# Mutating a minibinder against chemotaxis protein CheW

The target was the bacterial chemotaxis protein CheW: MDAAIDDLLRGPAQAALELEPAQCLTLAAAAEIFAIDTQCVREIIEYSQVTRVPMMPDFICGVINLRGAVVPVIDLQARFGKGRASLGQRTCIVILEVAGEQESQVLGLVVDSVNEVIEIESADIKPAPVIGNRIRADFIRGMVKVRGQFLTLLQMDRVLCVSEIVALVH

The starting minibinder was: SAKALRDELRALLDEGEEEGLEYDEDVQNAVDILFNFLDNKPAAERTSRLFLIFLIKIIKAILIVARARQ

Structure prediction before any mutation:
């Protein structure tokens, strides 16, 4: 088969294969289960050794040393305006790479627990309700149904928007 | 600027050293990690200026409170 013909035939088909169903990580925060896109998840670590920061918005927990890098850590419950999360045995830090204006940034997200990875189709993401959302509308990418339950799919580049967060820090 | 904030933070550390201040291990670790990162120019240059300012402000706040407790 001609190599040029192979390239042509693979282009559209390869692009379709690269659009495989999205994977989401489910996690607990603020007495609710949320979903986040796994593409931004780098790793998940146990909560420990967060150097606390005073005189900051309550959702800024502090920093950790992640293999020689300073990584700021954000409390997801507090980011929703729900006060600081209670730390427990299942508390985790989810390490996320979030798109910035010029380059991606690495932040840690404190959650009450991580649960599972699920696969979803983009067509199965439903719009969030216009009214009744308990968190900022721009934090919500949509709703996904998992085993008969609707979960909020978060928009992590808004939840962890560095330019917004820095503007809140004096 | 990130440079101005870094210089301010360095000055604060130098003042503490001249005064004989000793910080808790977790505070000292956070300061050491930040300066090691900032002194690694390739890594620091790959990091947005806004994010560097964020990191420096966080460590500065930690240090200010730790110093006041002395």
């Amino acid at each position: 088969m001609d190599a040029a013909i192979d390239d042509l035939l693979r282009g559209p088909a390869q692009a379709a294969l690269e659009l495989e169903p999205a994977q989401c990580l489910t996690l607990a925060a603020a007495a609710e289960i949320f979903a986040i896109d796994t593409q931004c998840v780098r790793e998940i670590i146990e909560y420990s050794q967060v150097t606390r920061v005073p005189m900051m918005p309550d959702f800024i927990c502090g920093v950790i040393n992640l293999r020689g890098a300073v990584v700021p850590v954000i409390d997801l419950q507090a980011r929703f305006g729900k006060g600081r999360a209670s730390l427990g045995q299942r508390t985790c830090i989810v390490i996320l790479e979030v798109a910035g204006e010029q380059e991606s940034q690495v932040l840690g997200l404190v959650v009450d627990s991580v649960n599972e990875v699920i696969e979803i189709e983009s067509a199965d993401i439903k719009p969030a309700p216009v009214i009744g959302n308990r968190i900022r509308a721009d934090f919500i990418r949509g709703m996904v149904k998992v085993r008969g339950q609707f979960l909020t799919l978060l928009q992590m580049d808004r939840v962890l928007c560095v330019s917004e967060i820095v503007a809140l820090v004096h | 600027s990130a440079k101005a904030l870094r210089d301010e933070l360095r000055a604060l550390l130098d003042e503490g050293e001249e005064e004989g201040l000793e910080y808790d291990e977790d505070v000292q670790n956070a300061v050491d990690i930040l300066f090691n990162f900032l002194d690694n120019k390739p890594a620091a240059e790959r990091t947005s200026r806004l994010f560097l300012i964020f990191l420096i402000k966080i460590i500065k706040a930690i240090l200010i409170v730790a110093r006041a407790r002395q």

Every structure and every verdict on binding here was predicted by computation, not measured.

## Candidate 1: T47->R + S48->H + I58->V

In a binder loop, T47 grazed target E103 and Q105, and S48 hydrogen-bonded to Q105. On binder helix 4, I58 rested against target V53, M56 and V63. At first pass, the mutations seemed to hurt predicted binding. No reliable bound arrangement emerged and no single mutation could be blamed, so the starting sequence remained the working design.

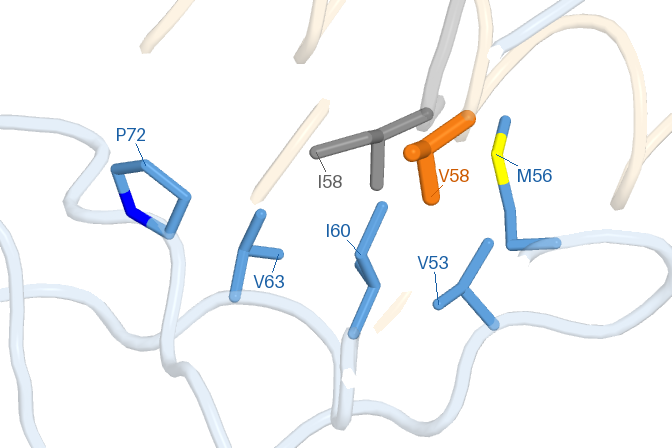
I58->V overlaid on the earlier pose, with the old side chain gray, the new one orange, and target residues including V53, M56 and V63 blue. Each close-up shows one of several predicted models, with close polar atoms joined by dashes; the discussion ignores those that don't recur across predictions.

## Candidate 2: S48->Q + L55->I + K57->M

Binder S48 hydrogen-bonded to target Q105, and L55 lay against target V70 and P72. Binder K57 touched target V169 and H170 and hydrogen-bonded to the V169 backbone. In essence, the combination pushed predicted binding downward. The complex was too uncertain to show which contact mattered.

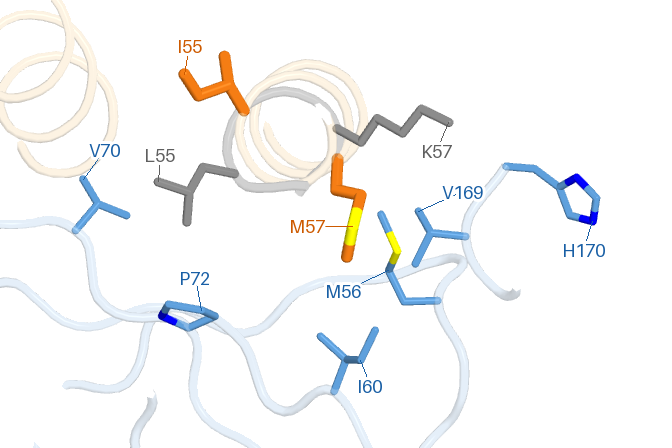
K57->M + L55->I overlaid on the earlier pose, near target V70, P72, V169 and H170.

## Candidate 3: K57->M

Here binder K57, on helix 4 beside target V169 and H170, changed alone. The mutation was best read as a downgrade to predicted binding, with no dependable pose. Methionine is long like lysine but cannot donate a side-chain hydrogen bond, suggesting that the bond to the target backbone mattered.

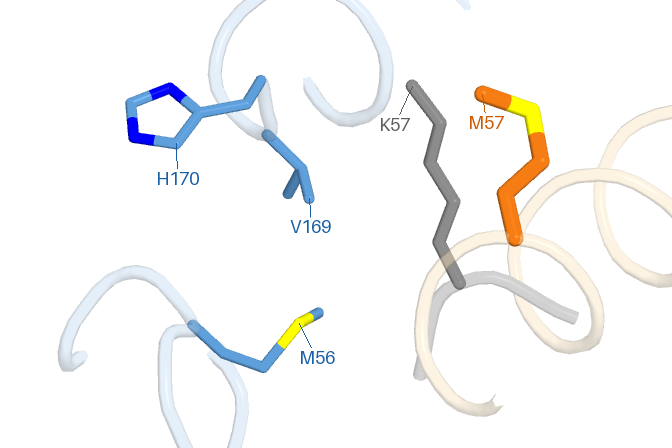
K57->M beside target M56, V169 and H170.

## Candidate 4: L50->R

Binder L50, early in helix 4, contacted target S163 and V166. On a quick assessment, arginine seemed neutral for predicted binding, and it was not kept. It formed a salt bridge with target E101, which may have offset the loss of leucine's packing.

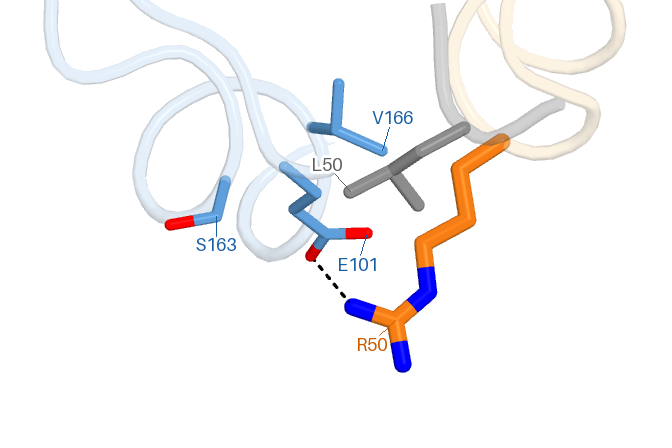
L50->R with target E101, S163 and V166.

## Candidate 5: K57->L

Leucine replaced the binder lysine that hydrogen-bonded to target V169 and leaned on H170. Basically, this moved predicted binding downward, and the binder could not be placed with confidence. As with methionine, nonpolar contact alone appeared to be a poor substitute for lysine's amino group.

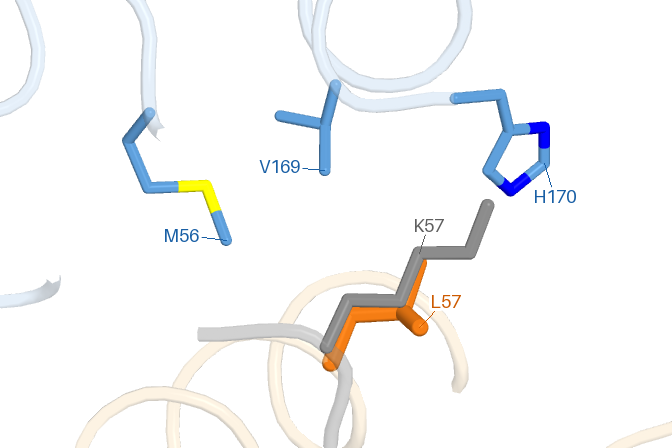
K57->L beside target M56, V169 and H170.

## Candidate 6: K57->H + I58->L

Binder K57 met target V169 and H170, while its neighbor I58 met target V53, M56 and V63. The pair amounted to a predicted downgrade in binding, without a trustworthy structure. Histidine may have lacked lysine's reach, or leucine's different branching may have fitted poorly.

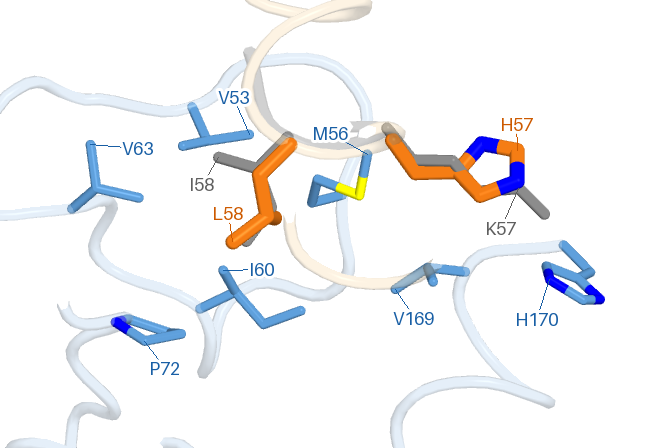
K57->H + I58->L among target V53, M56, V63, V169 and H170.

## Candidate 7: F51->S

On binder helix 4, F51 nestled against target P72, Q105, L107 and V162. At first pass, serine seemed to hurt predicted binding. No convincing pose was found, plausibly because so small a polar residue left a largely nonpolar patch uncovered, with nothing else changed to compensate.

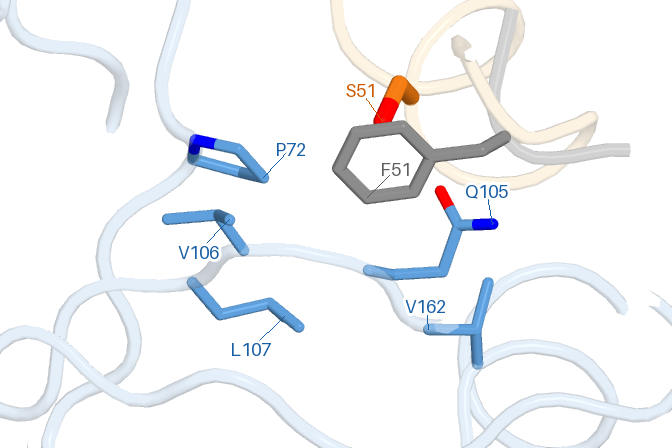
F51->S overlaid on the earlier pose, near target P72, Q105, L107 and V162.

## Candidate 8: R49->E + A61->N

On binder helix 4, R49 had no consistent target contact, and A61 only brushed target V53, P54 and M56. Overall, the pair pushed predicted binding upward, and both mutations entered the working design.

Binder N61 hydrogen-bonded to the backbone of target P54, E49 still had no steady partner, and binder A30 lost its packing against target T51. An amide can satisfy an exposed backbone carbonyl as alanine's methyl cannot. That was a plausible source of the gain, although the charge reversal at position 49 could also have contributed.

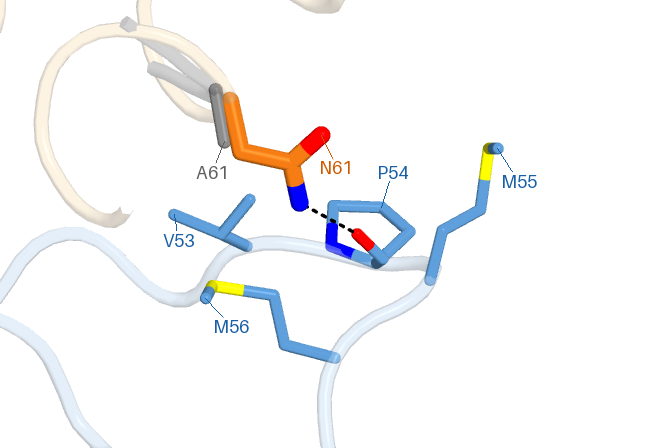
A61->N beside target V53, P54, M55 and M56.

## Candidate 9: R46->K + L55->I + K57->L

R46, on binder helix 3, skimmed target E103. Binder L55 contacted target V70 and P72, and K57 held its hydrogen bond to target V169. The set was best regarded as a downgrade to predicted binding and gave no reliable complex. K57->L, already unfavorable alone, was the natural suspect.

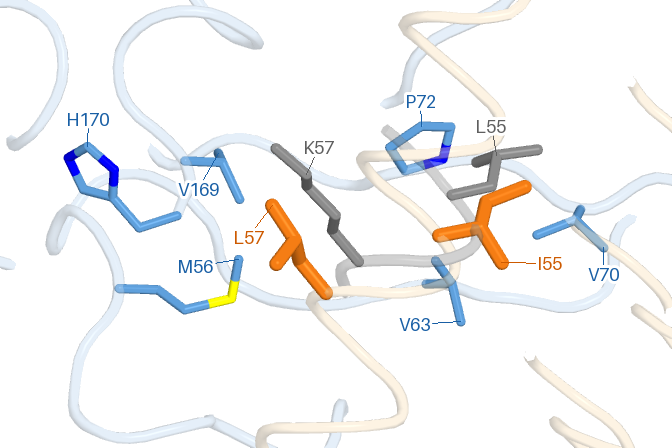
K57->L + L55->I overlaid on the earlier pose, near target V70, P72 and V169.

## Candidate 10: I58->V

In the working design, binder I58 sat against target M56, I60 and V63. Even at a glance, valine seemed to help predicted binding greatly, and it was carried forward.

The pose shifted, with V58 settling on target V53 and M56. Binder K57 gained a hydrogen bond to the backbone of target V166, L50 reached target V162, and F51 traded target L107 and V162 for V70, while F54 lost target I60. Removing one carbon probably let the helix seat more comfortably. The same mutation had appeared in candidate 1, where its companions or the different background may have masked the benefit.

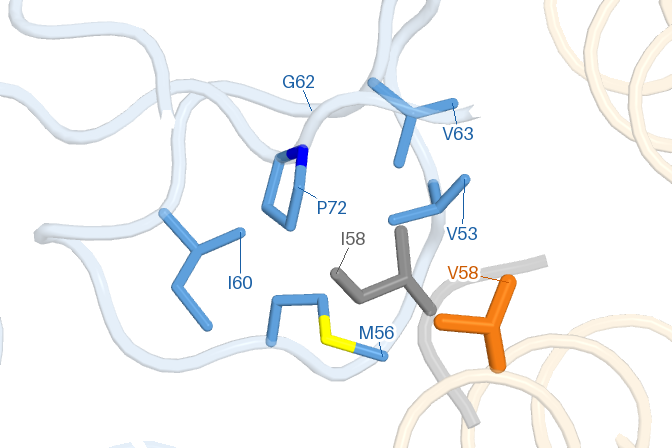
I58->V among target V53, M56, I60 and V63.

## Candidate 11: L50->W + K57->F + V58->I

Binder L50 touched target V162, S163 and V166, K57 bonded to the backbones of target V166 and V169, and V58 met target V53 and M56. In essence, the mutations drove predicted binding sharply downward. No dependable pose remained. Reversing the last gain and removing lysine's hydrogen bonds were both likely costs, leaving tryptophan's effect unknown.

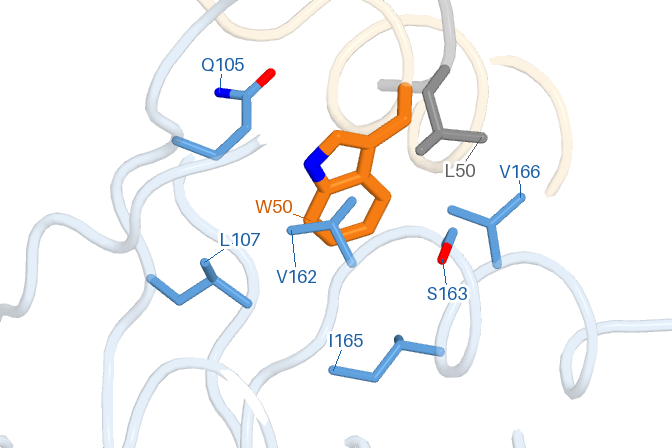
L50->W overlaid on the earlier pose, near target V162, S163 and V166.

## Candidate 12: F51->N + L55->F + I59->A

Along binder helix 4, F51 contacted target V70, P72 and Q105, L55 contacted V70, and I59 had no regular target partner. The trio represented a large upgrade to predicted binding and joined the working design.

Binder N51 kept contact with target Q105 and hydrogen-bonded to the V106 backbone, while F55 covered target V70 and P72. Binder D26, I33 and L34 gained contacts with target R52, T51 and V70, respectively, and L50 lost target V166. Moving the aromatic ring one helical turn may have kept the nonpolar patch covered while freeing position 51 for a polar bond, but the individual contributions were not separated.

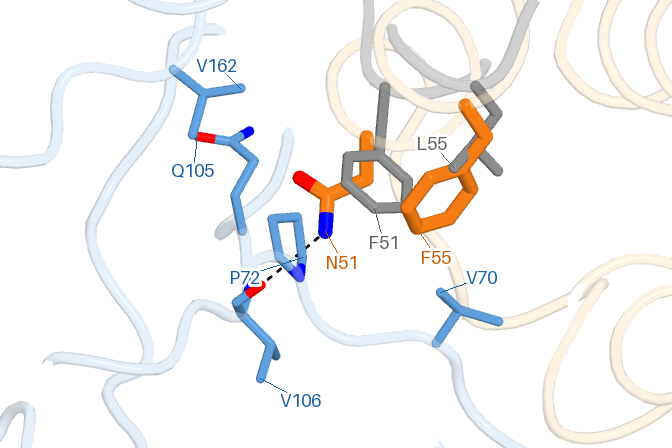
F51->N + L55->F with target V70, P72, Q105 and V106.

## Candidate 13: S48->H + L50->Y + V65->I

Binder S48 lay against target E103, L50 against target Q105, V162 and S163, and V65 against target P54 and M55. On a quick assessment, the set seemed to hurt predicted binding severely. All three side chains grew, so crowding was possible, but there was no credible structure to confirm it.

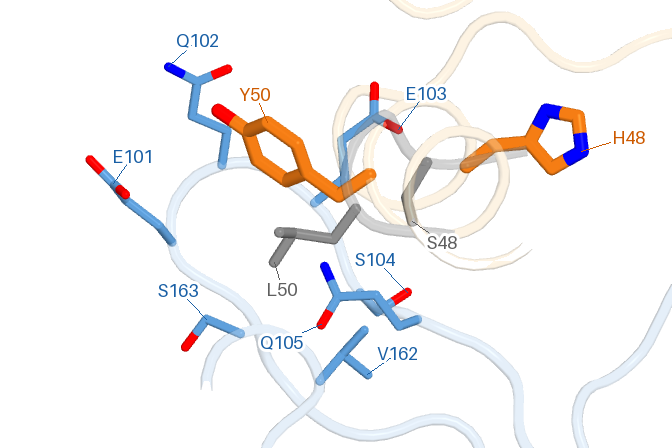
L50->Y + S48->H overlaid on the earlier pose, near target E103, Q105, V162 and S163.

## Candidate 14: N29->S + A30->K + I33->L

On binder helix 2, N29 grazed target T51, A30 grazed target T51, R52 and V53, and I33 pressed against target T51, N65 and V70. Basically, these mutations sent predicted binding far downward, leaving the pose unresolved. Lysine near the positive target R52 may have been unfavorable, as may the altered branching at position 33.

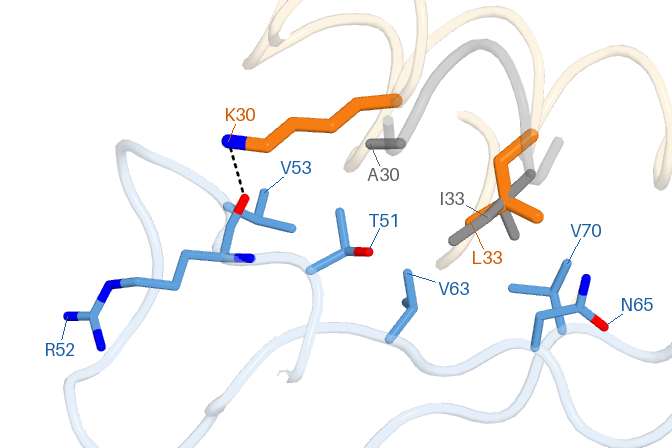
I33->L + A30->K with target T51, R52, N65 and V70.

## Candidate 15: A30->S + N40->T + N51->S

Binder A30 lightly touched target T51 through V53, loop residue N40 brushed target R67 and G68, and N51 bonded to the target V106 backbone. The set was best read as a major downgrade to predicted binding. No reliable placement emerged. Serine may have been too short to preserve that bond, although the other mutations could not be cleared.

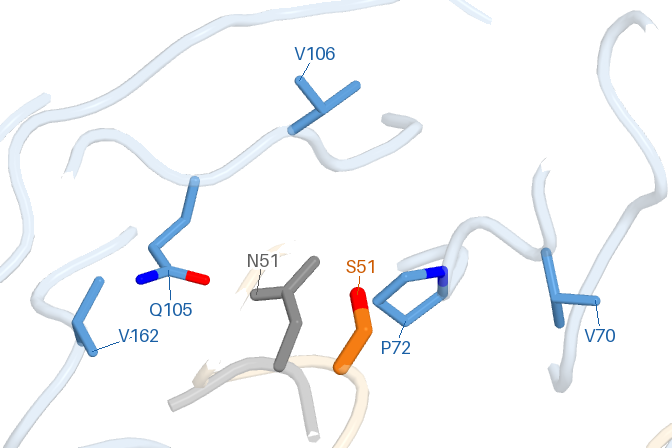
N51->S beside target P72, Q105 and V106.

## Candidate 16: L50->G

Binder L50 rested on target Q105, V162 and S163. At first pass, glycine seemed to hurt predicted binding badly. The binder adopted a different pose, in which G50 only skimmed target E103, S104 and Q105. Since arginine had been tolerated earlier, the likely problem was the absence of any side chain, which removes packing and tends to loosen a helix.

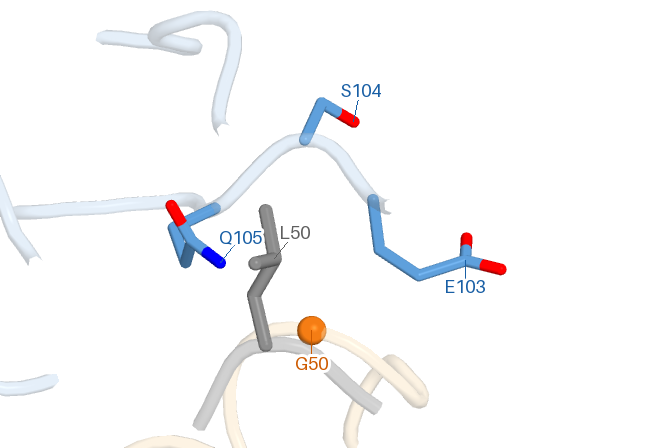
L50->G near target E103, S104 and Q105, with the old binder overlaid on the new pose.

## Candidate 17: V65->I

Late in binder helix 4, V65 contacted target P54 and M55. In short, isoleucine pushed predicted binding steeply downward.

The pose shifted, and I65 met target H170 instead. Binder A30, N51 and F55 gained target P54, P72 and V63, respectively, but D26 lost target R52, and I33 lost target N65 and V70. The extra carbon apparently did not fit valine's site, and the disturbance spread to helix 2.

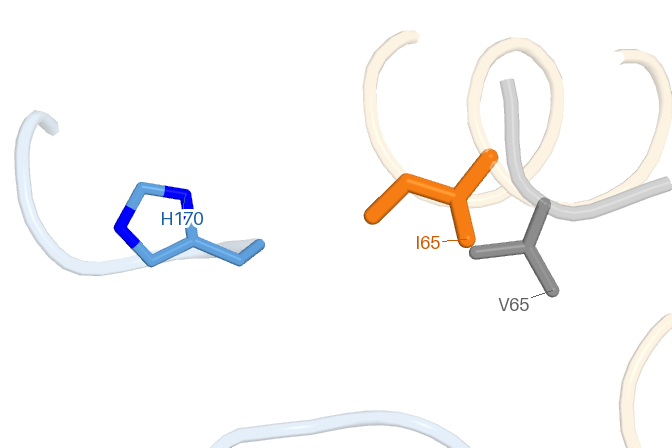
V65->I near target H170, with the old binder overlaid on the new pose.

## Candidate 18: A30->F + A43->L + I64->Y

Binder A30 lay at the fringe of target T51, R52 and V53, A43 on helix 3 touched target A69, and I64 on helix 4 touched target M55. The combination amounted to a large predicted downgrade in binding. No trustworthy complex resulted, so clashes from the three bulkier side chains remained a conjecture.

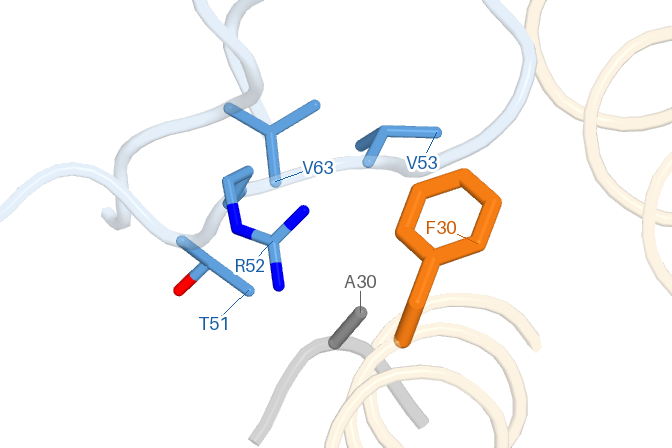
A30->F beside target T51, R52, V53 and V63.

## The final design and what CheW asked of a binder

Candidate 12 was the best design overall, with far better predicted binding than the start and a confidently modelled interface. It carried R49->E + F51->N + L55->F + I58->V + I59->A + A61->N.

Its sequence was: SAKALRDELRALLDEGEEEGLEYDEDVQNAVDILFNFLDNKPAAERTSELNLIFFIKVAKNILIVARARQ

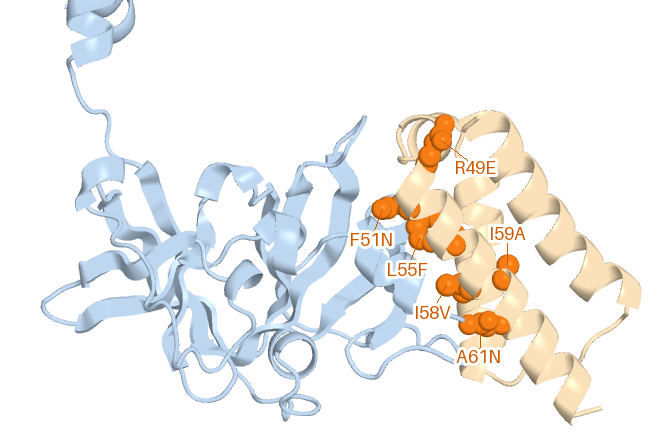
The final complex, with the target pale blue, the binder pale orange and the side chains that differ from the start as orange spheres.

The predictions favored a closely fitted nonpolar face on binder helix 4. Aromatic F54 covered target M56, I60, P72, V166 and V169, and F55 covered target V70 and P72. Valine was strongly preferred to isoleucine at binder positions 58 and 65, along the target stretch from V53 to M56. Position 50 appeared to need a substantial side chain, such as leucine or arginine. From helix 2, nonpolar I33, L34 and F37 gathered around target V70.

Around this core, the predictions favored polar side chains that reached the target backbone: lysine at binder position 57 for target V166 and V169, asparagine at 61 for target P54 and M55, and asparagine at 51 for target V106. The evidence was firmest for lysine, since both asparagines arrived with other mutations.

The predictions argued against nonpolar replacements for binder K57, glycine at 50, serine at 51 and extra bulk at 58 or 65. Changes to helix 2 and to the loop at position 48 also fared poorly, although they were examined only in combinations.